The target is a pentatricopeptide repeat-containing protein from asterids, or possibly one domain of it, with the sequence: MDFKLRNFDSAPYTIWLIGLCQAGRSEEALKIFNILEECGINVSPPSCVMLIRNLCREQNLDQAMDIFLYTLEKGFMLMPRICNQLLKCLLCSQGKAKHALDLVNRMKSMGYDLDSCLHQTTKFLLRGHWNTREMENASPGQTL

The starting design is a helical minibinder of 71 residues: MTLQELADEKREFARVTDDPPDRKIAEAMAEVIQKLIDEGDDDERLQRIQRTVLGGWLRRARRRLRRRRRR

Co-folded model of the target and the binder:
């Protein structure tokens, strides 16, 4: 009975998505995710976590951001560790600083406690802007 | 059940279903499984996927059963 339960909050798709991610098949897992989303079937939080982690490791950060935004739309509050992992990857990638800032702003609007959740990662994001101001505030001799 | 048999089952379901979402999902599943088979450069990785799927369901079923007994 329990093994044959068609538990749709724990549907076979969650197990497949996790298995595909563990096998390094994030592209195939994303295909399943996208079809499930298109058909209105909720993707479980564990599936979203595994997708975000593996997409970050593969440097597919636009798609990892899409999964994160999906979790916010569905009201899933992910563990801060996962949010920090995505944010750090965005900060370390060329051209992704605006996506990282957008992620932080969306987390704030959804009620995350940013001071406790993202302190170190938020500081790295602001450091990009601080570095620009630090260069502007540097002594005039550095502008030769 | 082999991955090829599972892919064939999903294709057959997609062919006979009259529900468009079910067809789209089954076609996507069949395509994904077939790609795993065609690109299977590590049979142990594919069998690890199957073990993970079964192990995950079994562990969850056991946890639910234990919690129901305690209630």
């Amino acid at each position: 009975m329990d093994f044959k339960l068609r538990n749709f909050d724990s549907a076979p798709y969650t197990i497949w998505l996790i298995g595909l991610c563990q096998a390094g098949r994030s592209e195939e897992a994303l295909k399943i995710f996208n079809i499930l989303e298109e058909c209105g079937i909720n993707v479980s939080p564990p599936s979203c976590v595994m997708l975000i982690r593996n997409l970050c490791r593969e440097q597919n950060l636009d798609q990892a951001m899409d999964i994160f935004l999906y979790t916010l739309e569905k009201g899933f509050m992910l563990m801060p560790r996962i949010c920090n992992q995505l944010l750090k990857c965005l900060l370390c990638s060329q051209g992704k600083a605006k996506h990282a800032l957008d992620l932080v702003n969306r987390m704030k609007s959804m009620g995350y406690d940013l001071d406790s959740c993202l302190h170190q990662t938020t500081k790295f994001l602001l450091r990009g802007h601080w570095n620009t101001r630090e260069m502007e505030n540097a002594s005039p001799g550095q502008t030769l | 059940m082999t991955l090829q048999e599972l892919a064939d089952e999903k294709r057959e379901f997609a062919r006979v279903t009259d529900d468009p979402p079910d067809r789209k999902i089954a076609e996507a599943m069949a395509e994904v499984i077939q790609k795993l088979i065609d690109e299977g450069d590590d049979d142990e990785r594919l069998q690890r996927i199957q073990r993970t799927v079964l192990g995950g369901w079994l562990r969850r079923a056991r946890r639910r059963l234990r919690r129901r007994r305690r209630r």

The site is a largely helical surface of the target, with a hydrophobic patch formed by Y13, I15, W16, L20, I32, I35, L36 and C39 and a charged border of R25, E27, E28, K31 and E38. The binder initially lays its second helix across this surface, with smaller contributions from its first and third. All structures and binding outcomes described here come from computation, and none has been measured. Each mutant carries one replacement and is compared with the current lead, which at first is the starting design.

With I25R, predicted affinity falls sharply. The original isoleucine, on the binder's second helix, nestles among target Y13, I35, L36, C39 and I41, whereas the mutant cannot be placed on the target with confidence. A long, charged side chain is probably too costly to bury in such nonpolar surroundings.

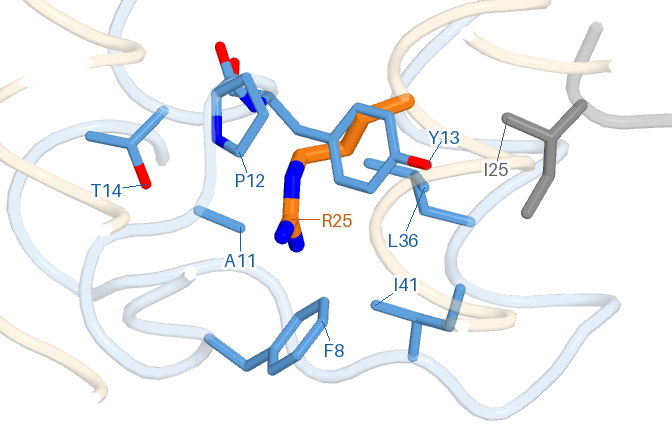
I25R overlaid on the earlier pose near target Y13, L36 and I41, with the old side chain gray, the new one orange and target residues blue. In every panel, a dashed line is a polar contact in that particular model; some don't hold up in repeat predictions, and the text doesn't count them.

The E39K mutant is predicted to bind much worse. Binder E39, toward the end of the second helix, forms a salt bridge with target R25, although it also lies near the like-charged target E28. With lysine, no reliable complex emerges, suggesting that attraction to the arginine matters more than repulsion from the glutamate.

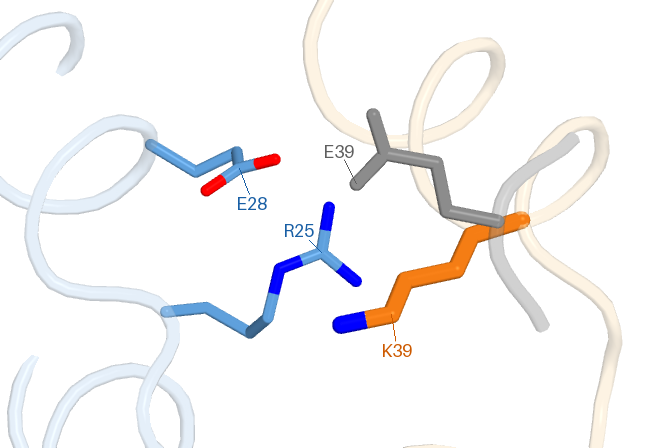
E39K with target R25 and E28.

E39R also ranks far lower, again without a dependable binding arrangement. Arginine and lysine differ in shape and hydrogen bonding, so the likely cause is their shared positive charge, which would turn the pairing with target R25 into a repulsion.

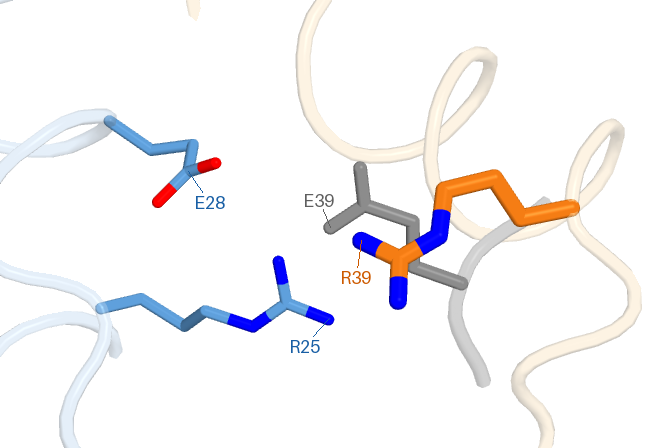
E39R superimposed on the earlier pose beside target R25 and E28.

E39D leaves predicted affinity about the same. The shorter aspartate still pairs with target R25 and remains close to target E28. Elsewhere, binder D41 gains a salt bridge to R25, while binder K35 loses its bridge to E28. The variants at position 39 together suggest that negative charge counts for more than length. The starting design remains the current lead.

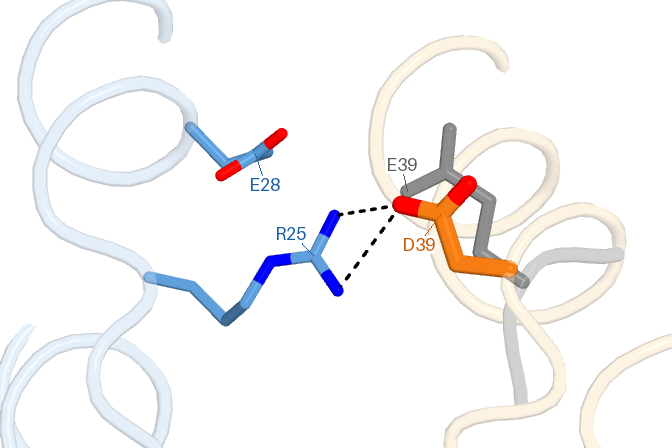
E39D alongside target R25 and E28.

Predicted affinity is lower for L6F. The leucine, on the binder's first helix, rests against target W16, but the phenylalanine finds no lasting contact. The binder shifts, bringing its I49 against W16 and drawing its K35 out of packing with target E28. The rigid ring may fit poorly where leucine sat, even though both are hydrophobic.

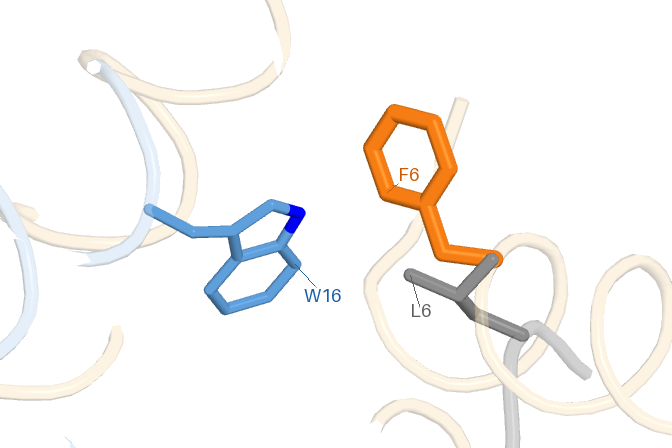
L6F with target W16.

The T52E mutant is predicted to bind much better and becomes the current lead. On the third helix, threonine only grazes target I15 and Q22, and glutamate makes no persistent target contact. The binder does, however, settle differently: its F13 meets target L5, and its D19 forms salt bridges with target K4 and R6. Meanwhile, binder L6, K24 and I25 lose their packing against target W16, C39 and L36, respectively. The benefit seems indirect, as the glutamate's own contacts do not explain it.

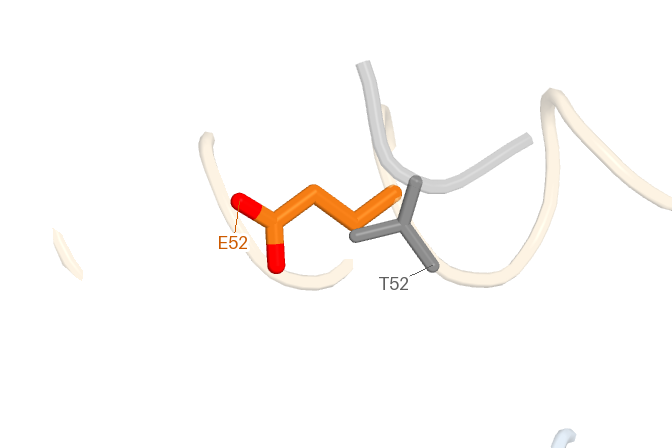
T52E with the old binder overlaid on the new pose and no target residue near enough to be drawn.

Adding E27A makes no appreciable difference to predicted affinity, and it is not retained. Neither glutamate nor alanine at this second-helix position of the binder touches the target consistently, which fits a side chain with little role in recognition.

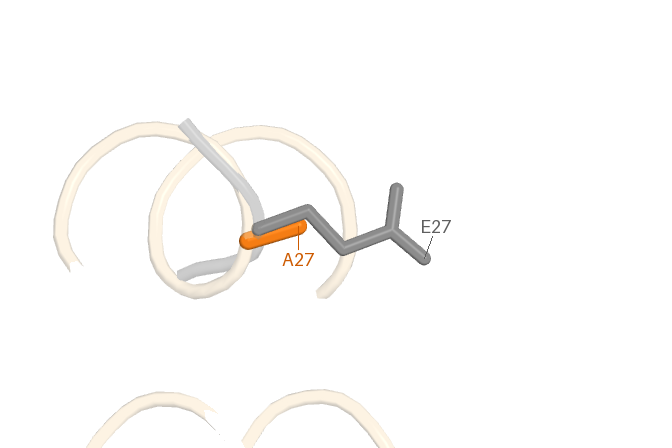
E27A, with no target residue close enough to be shown.

M29L ranks far lower than the current lead. The methionine, in the middle of the second helix, lies against target W16, while leucine touches target Y13 and I32 as well. The pose moves, restoring the packing lost with T52E but breaking the contacts of binder D19, P21 and D22 with target K4, R6 and L5, respectively. Flexible, unbranched methionine may accommodate the tryptophan in a way that branched leucine cannot, so touching more of the target need not help.

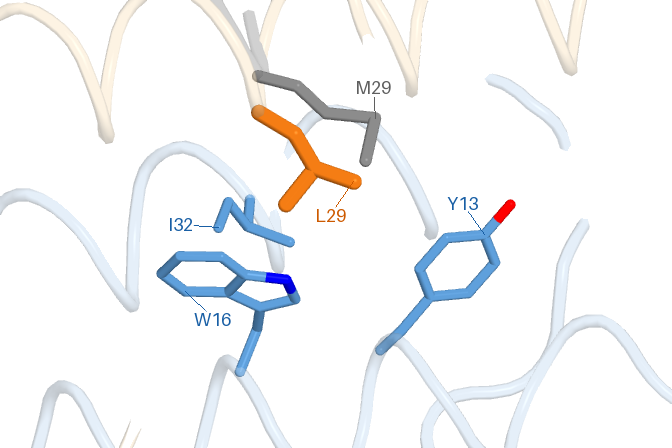
M29L among target Y13, W16 and I32.

Predicted affinity drops steeply with L46H. In the current lead, this third-helix leucine covers target G19, L20 and A23, whereas histidine merely brushes target R25. Binder V32 also loses contact with target W16, and new packing by binder L6, I25 and M29 does not compensate. A polar ring is probably a poor match for this nonpolar stretch of the target helix.

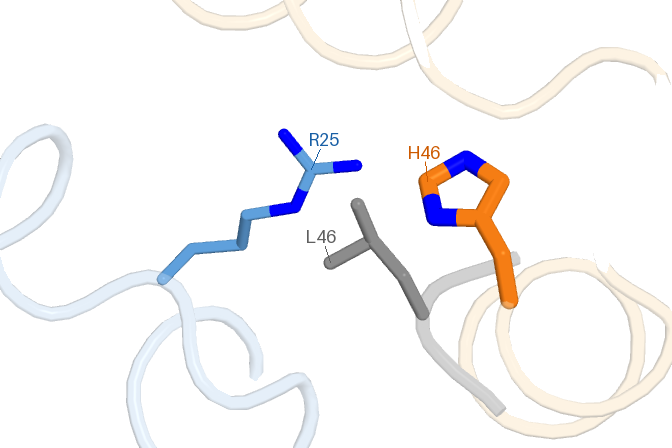
L46H near target R25, with the old binder superimposed on the new pose.

For P21F, predicted affinity is much lower. The proline sits at the start of the second helix, against target R6 and C39, and the phenylalanine mutant has no confidently modelled position on the target. There may be too little room here for an aromatic ring.

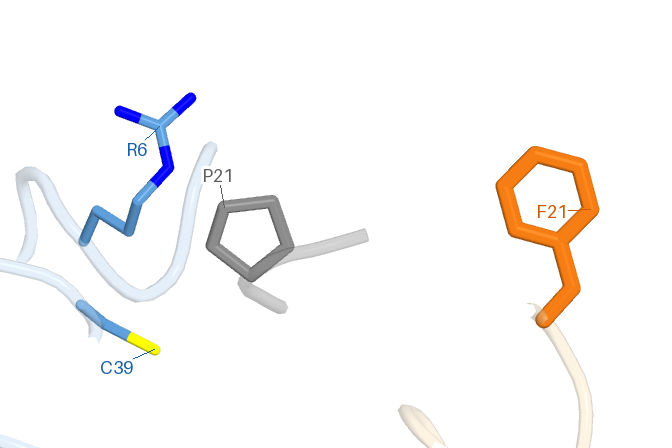
P21F overlaid on the earlier pose next to target R6 and C39.

P21S ranks higher and is carried forward with T52E as the current lead. Serine keeps the contact with target C39 but gives up R6. Binder K24 regains its packing on C39, M29 reaches target Y13, and W57 forms a hydrogen bond to that tyrosine. Binder F13 and D19 lose their contacts with target K4, L5 and R6, so those interactions appear dispensable. Taken with P21F, this suggests that a small residue lets the end of the helix seat well against the target.

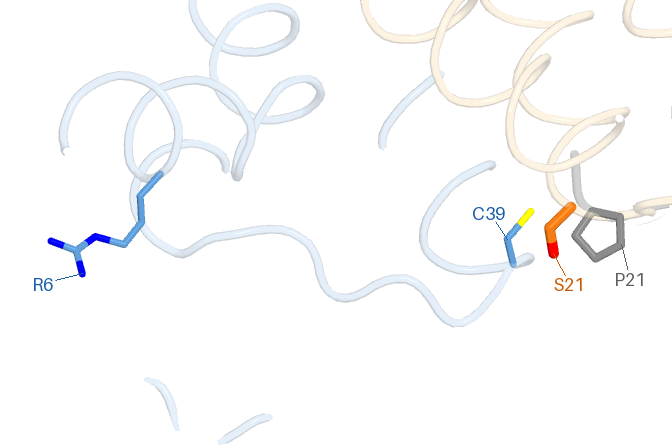
P21S beside target R6 and C39.

With K35R, the binder is predicted to bind far worse. The second-helix lysine forms salt bridges with target E27 and E28 and packs against the latter. Arginine preserves these interactions and is no longer close to the like-charged target R25, while binder Q50 gains packing on target W16. These contacts offer no explanation for the decline.

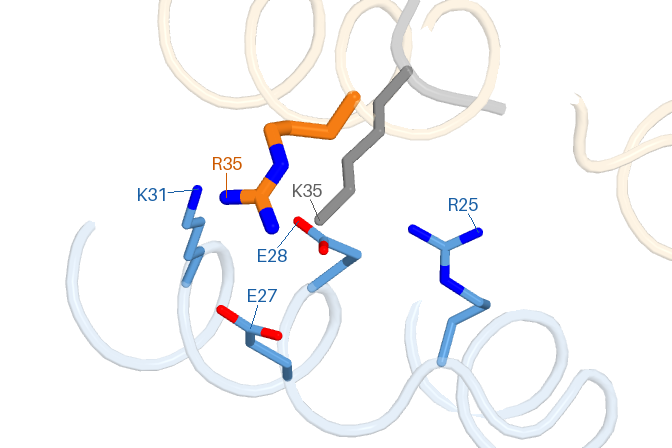
K35R with target R25, E27, E28 and K31.

D43N ranks about level with the current lead and is not adopted. In the loop between the binder's second and third helices, aspartate and asparagine both rest against target A23. They are similar in size, and the charge seems unimportant to this contact.

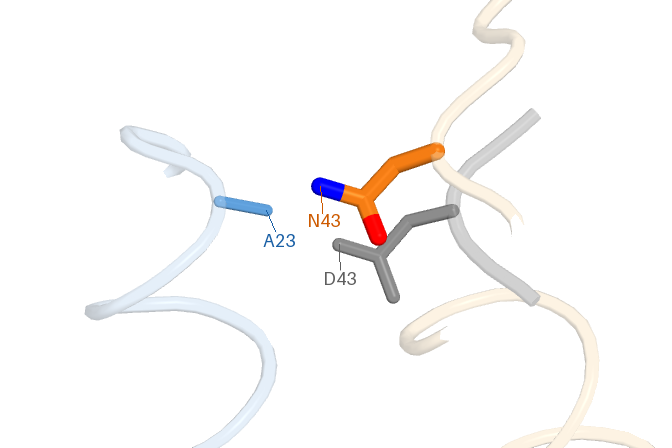
D43N next to target A23.

Predicted affinity is essentially unchanged by R66A, so the current lead stands. The position lies late in the binder's third helix, where neither arginine nor alanine maintains a contact with the target.

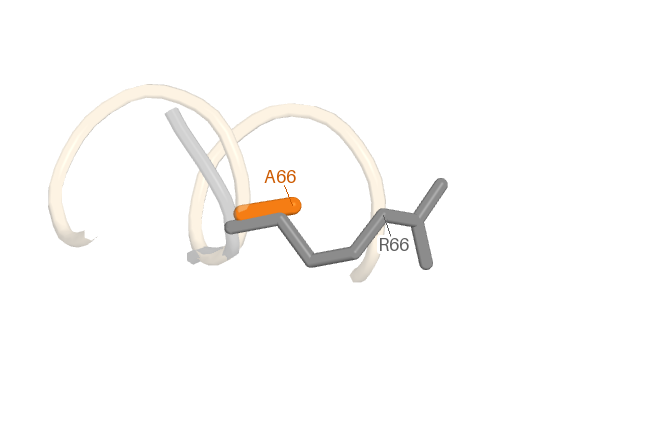
R66A, with no target residue near enough to appear.

E31V causes a large fall in predicted affinity. Binder E31, on the second helix, forms a salt bridge with target K31, and the valine mutant cannot be docked with confidence. Valine removes the lysine's charged partner and is also less favorable in a helix, and either effect could contribute.

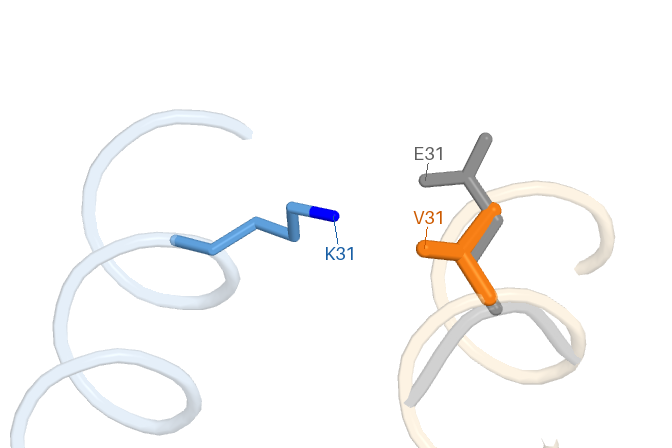
E31V superimposed on the earlier pose beside target K31.

The D41A mutant is predicted to bind about as well as the current lead and is not kept. This loop aspartate forms a salt bridge with target R25, which alanine scarcely reaches. The bridge appears expendable, perhaps because binder E39 is still available to pair with the same arginine.

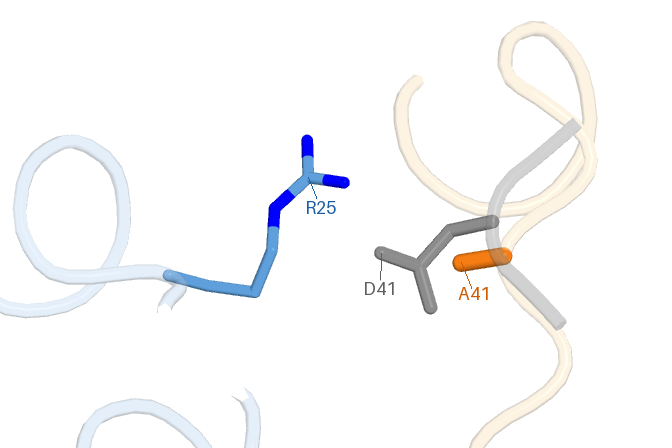
D41A with target R25.

Predicted affinity is far lower with A28L. The alanine, on the second helix, makes only light contact with target I32 and I35, and leucine yields no trustworthy model of the complex. Although leucine suits these neighbors chemically, the helices probably approach too closely to admit it.

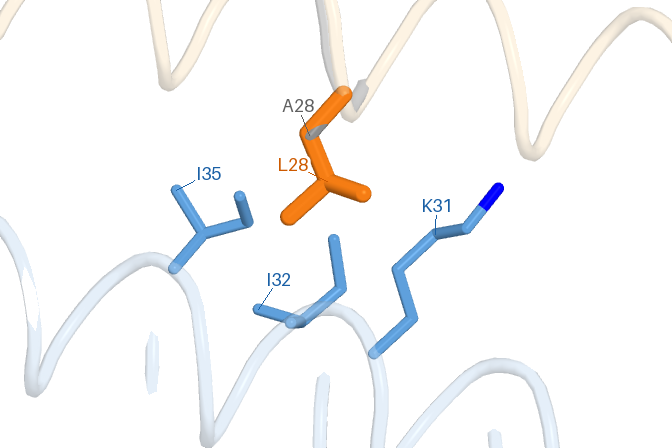
A28L overlaid on the earlier pose near target K31, I32 and I35.

I49V ranks much lower. Both isoleucine and valine at this third-helix position pack against target I15 and W16, so the contact partners do not account for the difference. The missing methylene group may leave the packing looser, but this is only an inference.

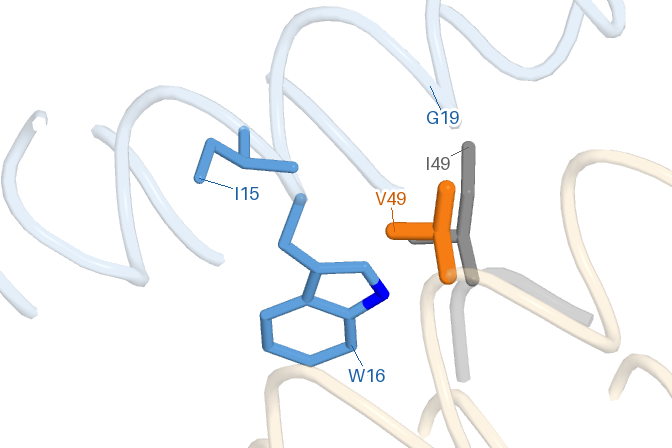
I49V with target I15, W16 and G19.

The best design overall combines T52E and P21S. It is predicted to bind much better than the starting design, through a confidently modelled interface, and its sequence is: MTLQELADEKREFARVTDDPSDRKIAEAMAEVIQKLIDEGDDDERLQRIQREVLGGWLRRARRRLRRRRRR

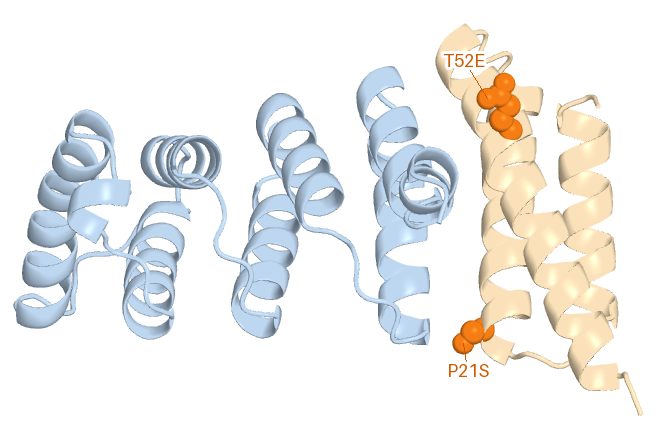
The whole final complex, with the target pale blue, the binder pale orange and the side chains that differ from the start as orange spheres.

For this target, the predictions favor a closely fitted hydrophobic face built from the binder's second and third helices. Its main supports are isoleucine at 25 against target Y13, L36 and C39, methionine at 29 against Y13 and W16, leucine at 46 over G19, L20 and A23, and isoleucine at 49 against I15 and W16. Binder V32, L36, Q50, V53, L54 and W57 add to this face in the model, but are not tested by replacement. Small residues are preferred at binder positions 21 and 28, serine and alanine respectively, and glutamate at 52 appears to help indirectly.

Along the charged border, the predictions favor glutamate at binder position 31 for target K31, an acidic residue at 39 for target R25, and lysine at 35 for target E27 and E28. Binder positions 27, 41, 43 and 66 tolerate the replacements tried. The changes to avoid are charged or polar groups at 25 and 46, bulk at 21 and 28, and positive charge at 39. Even conservative exchanges call for caution, since L6F, M29L, K35R and I49V all lower predicted affinity.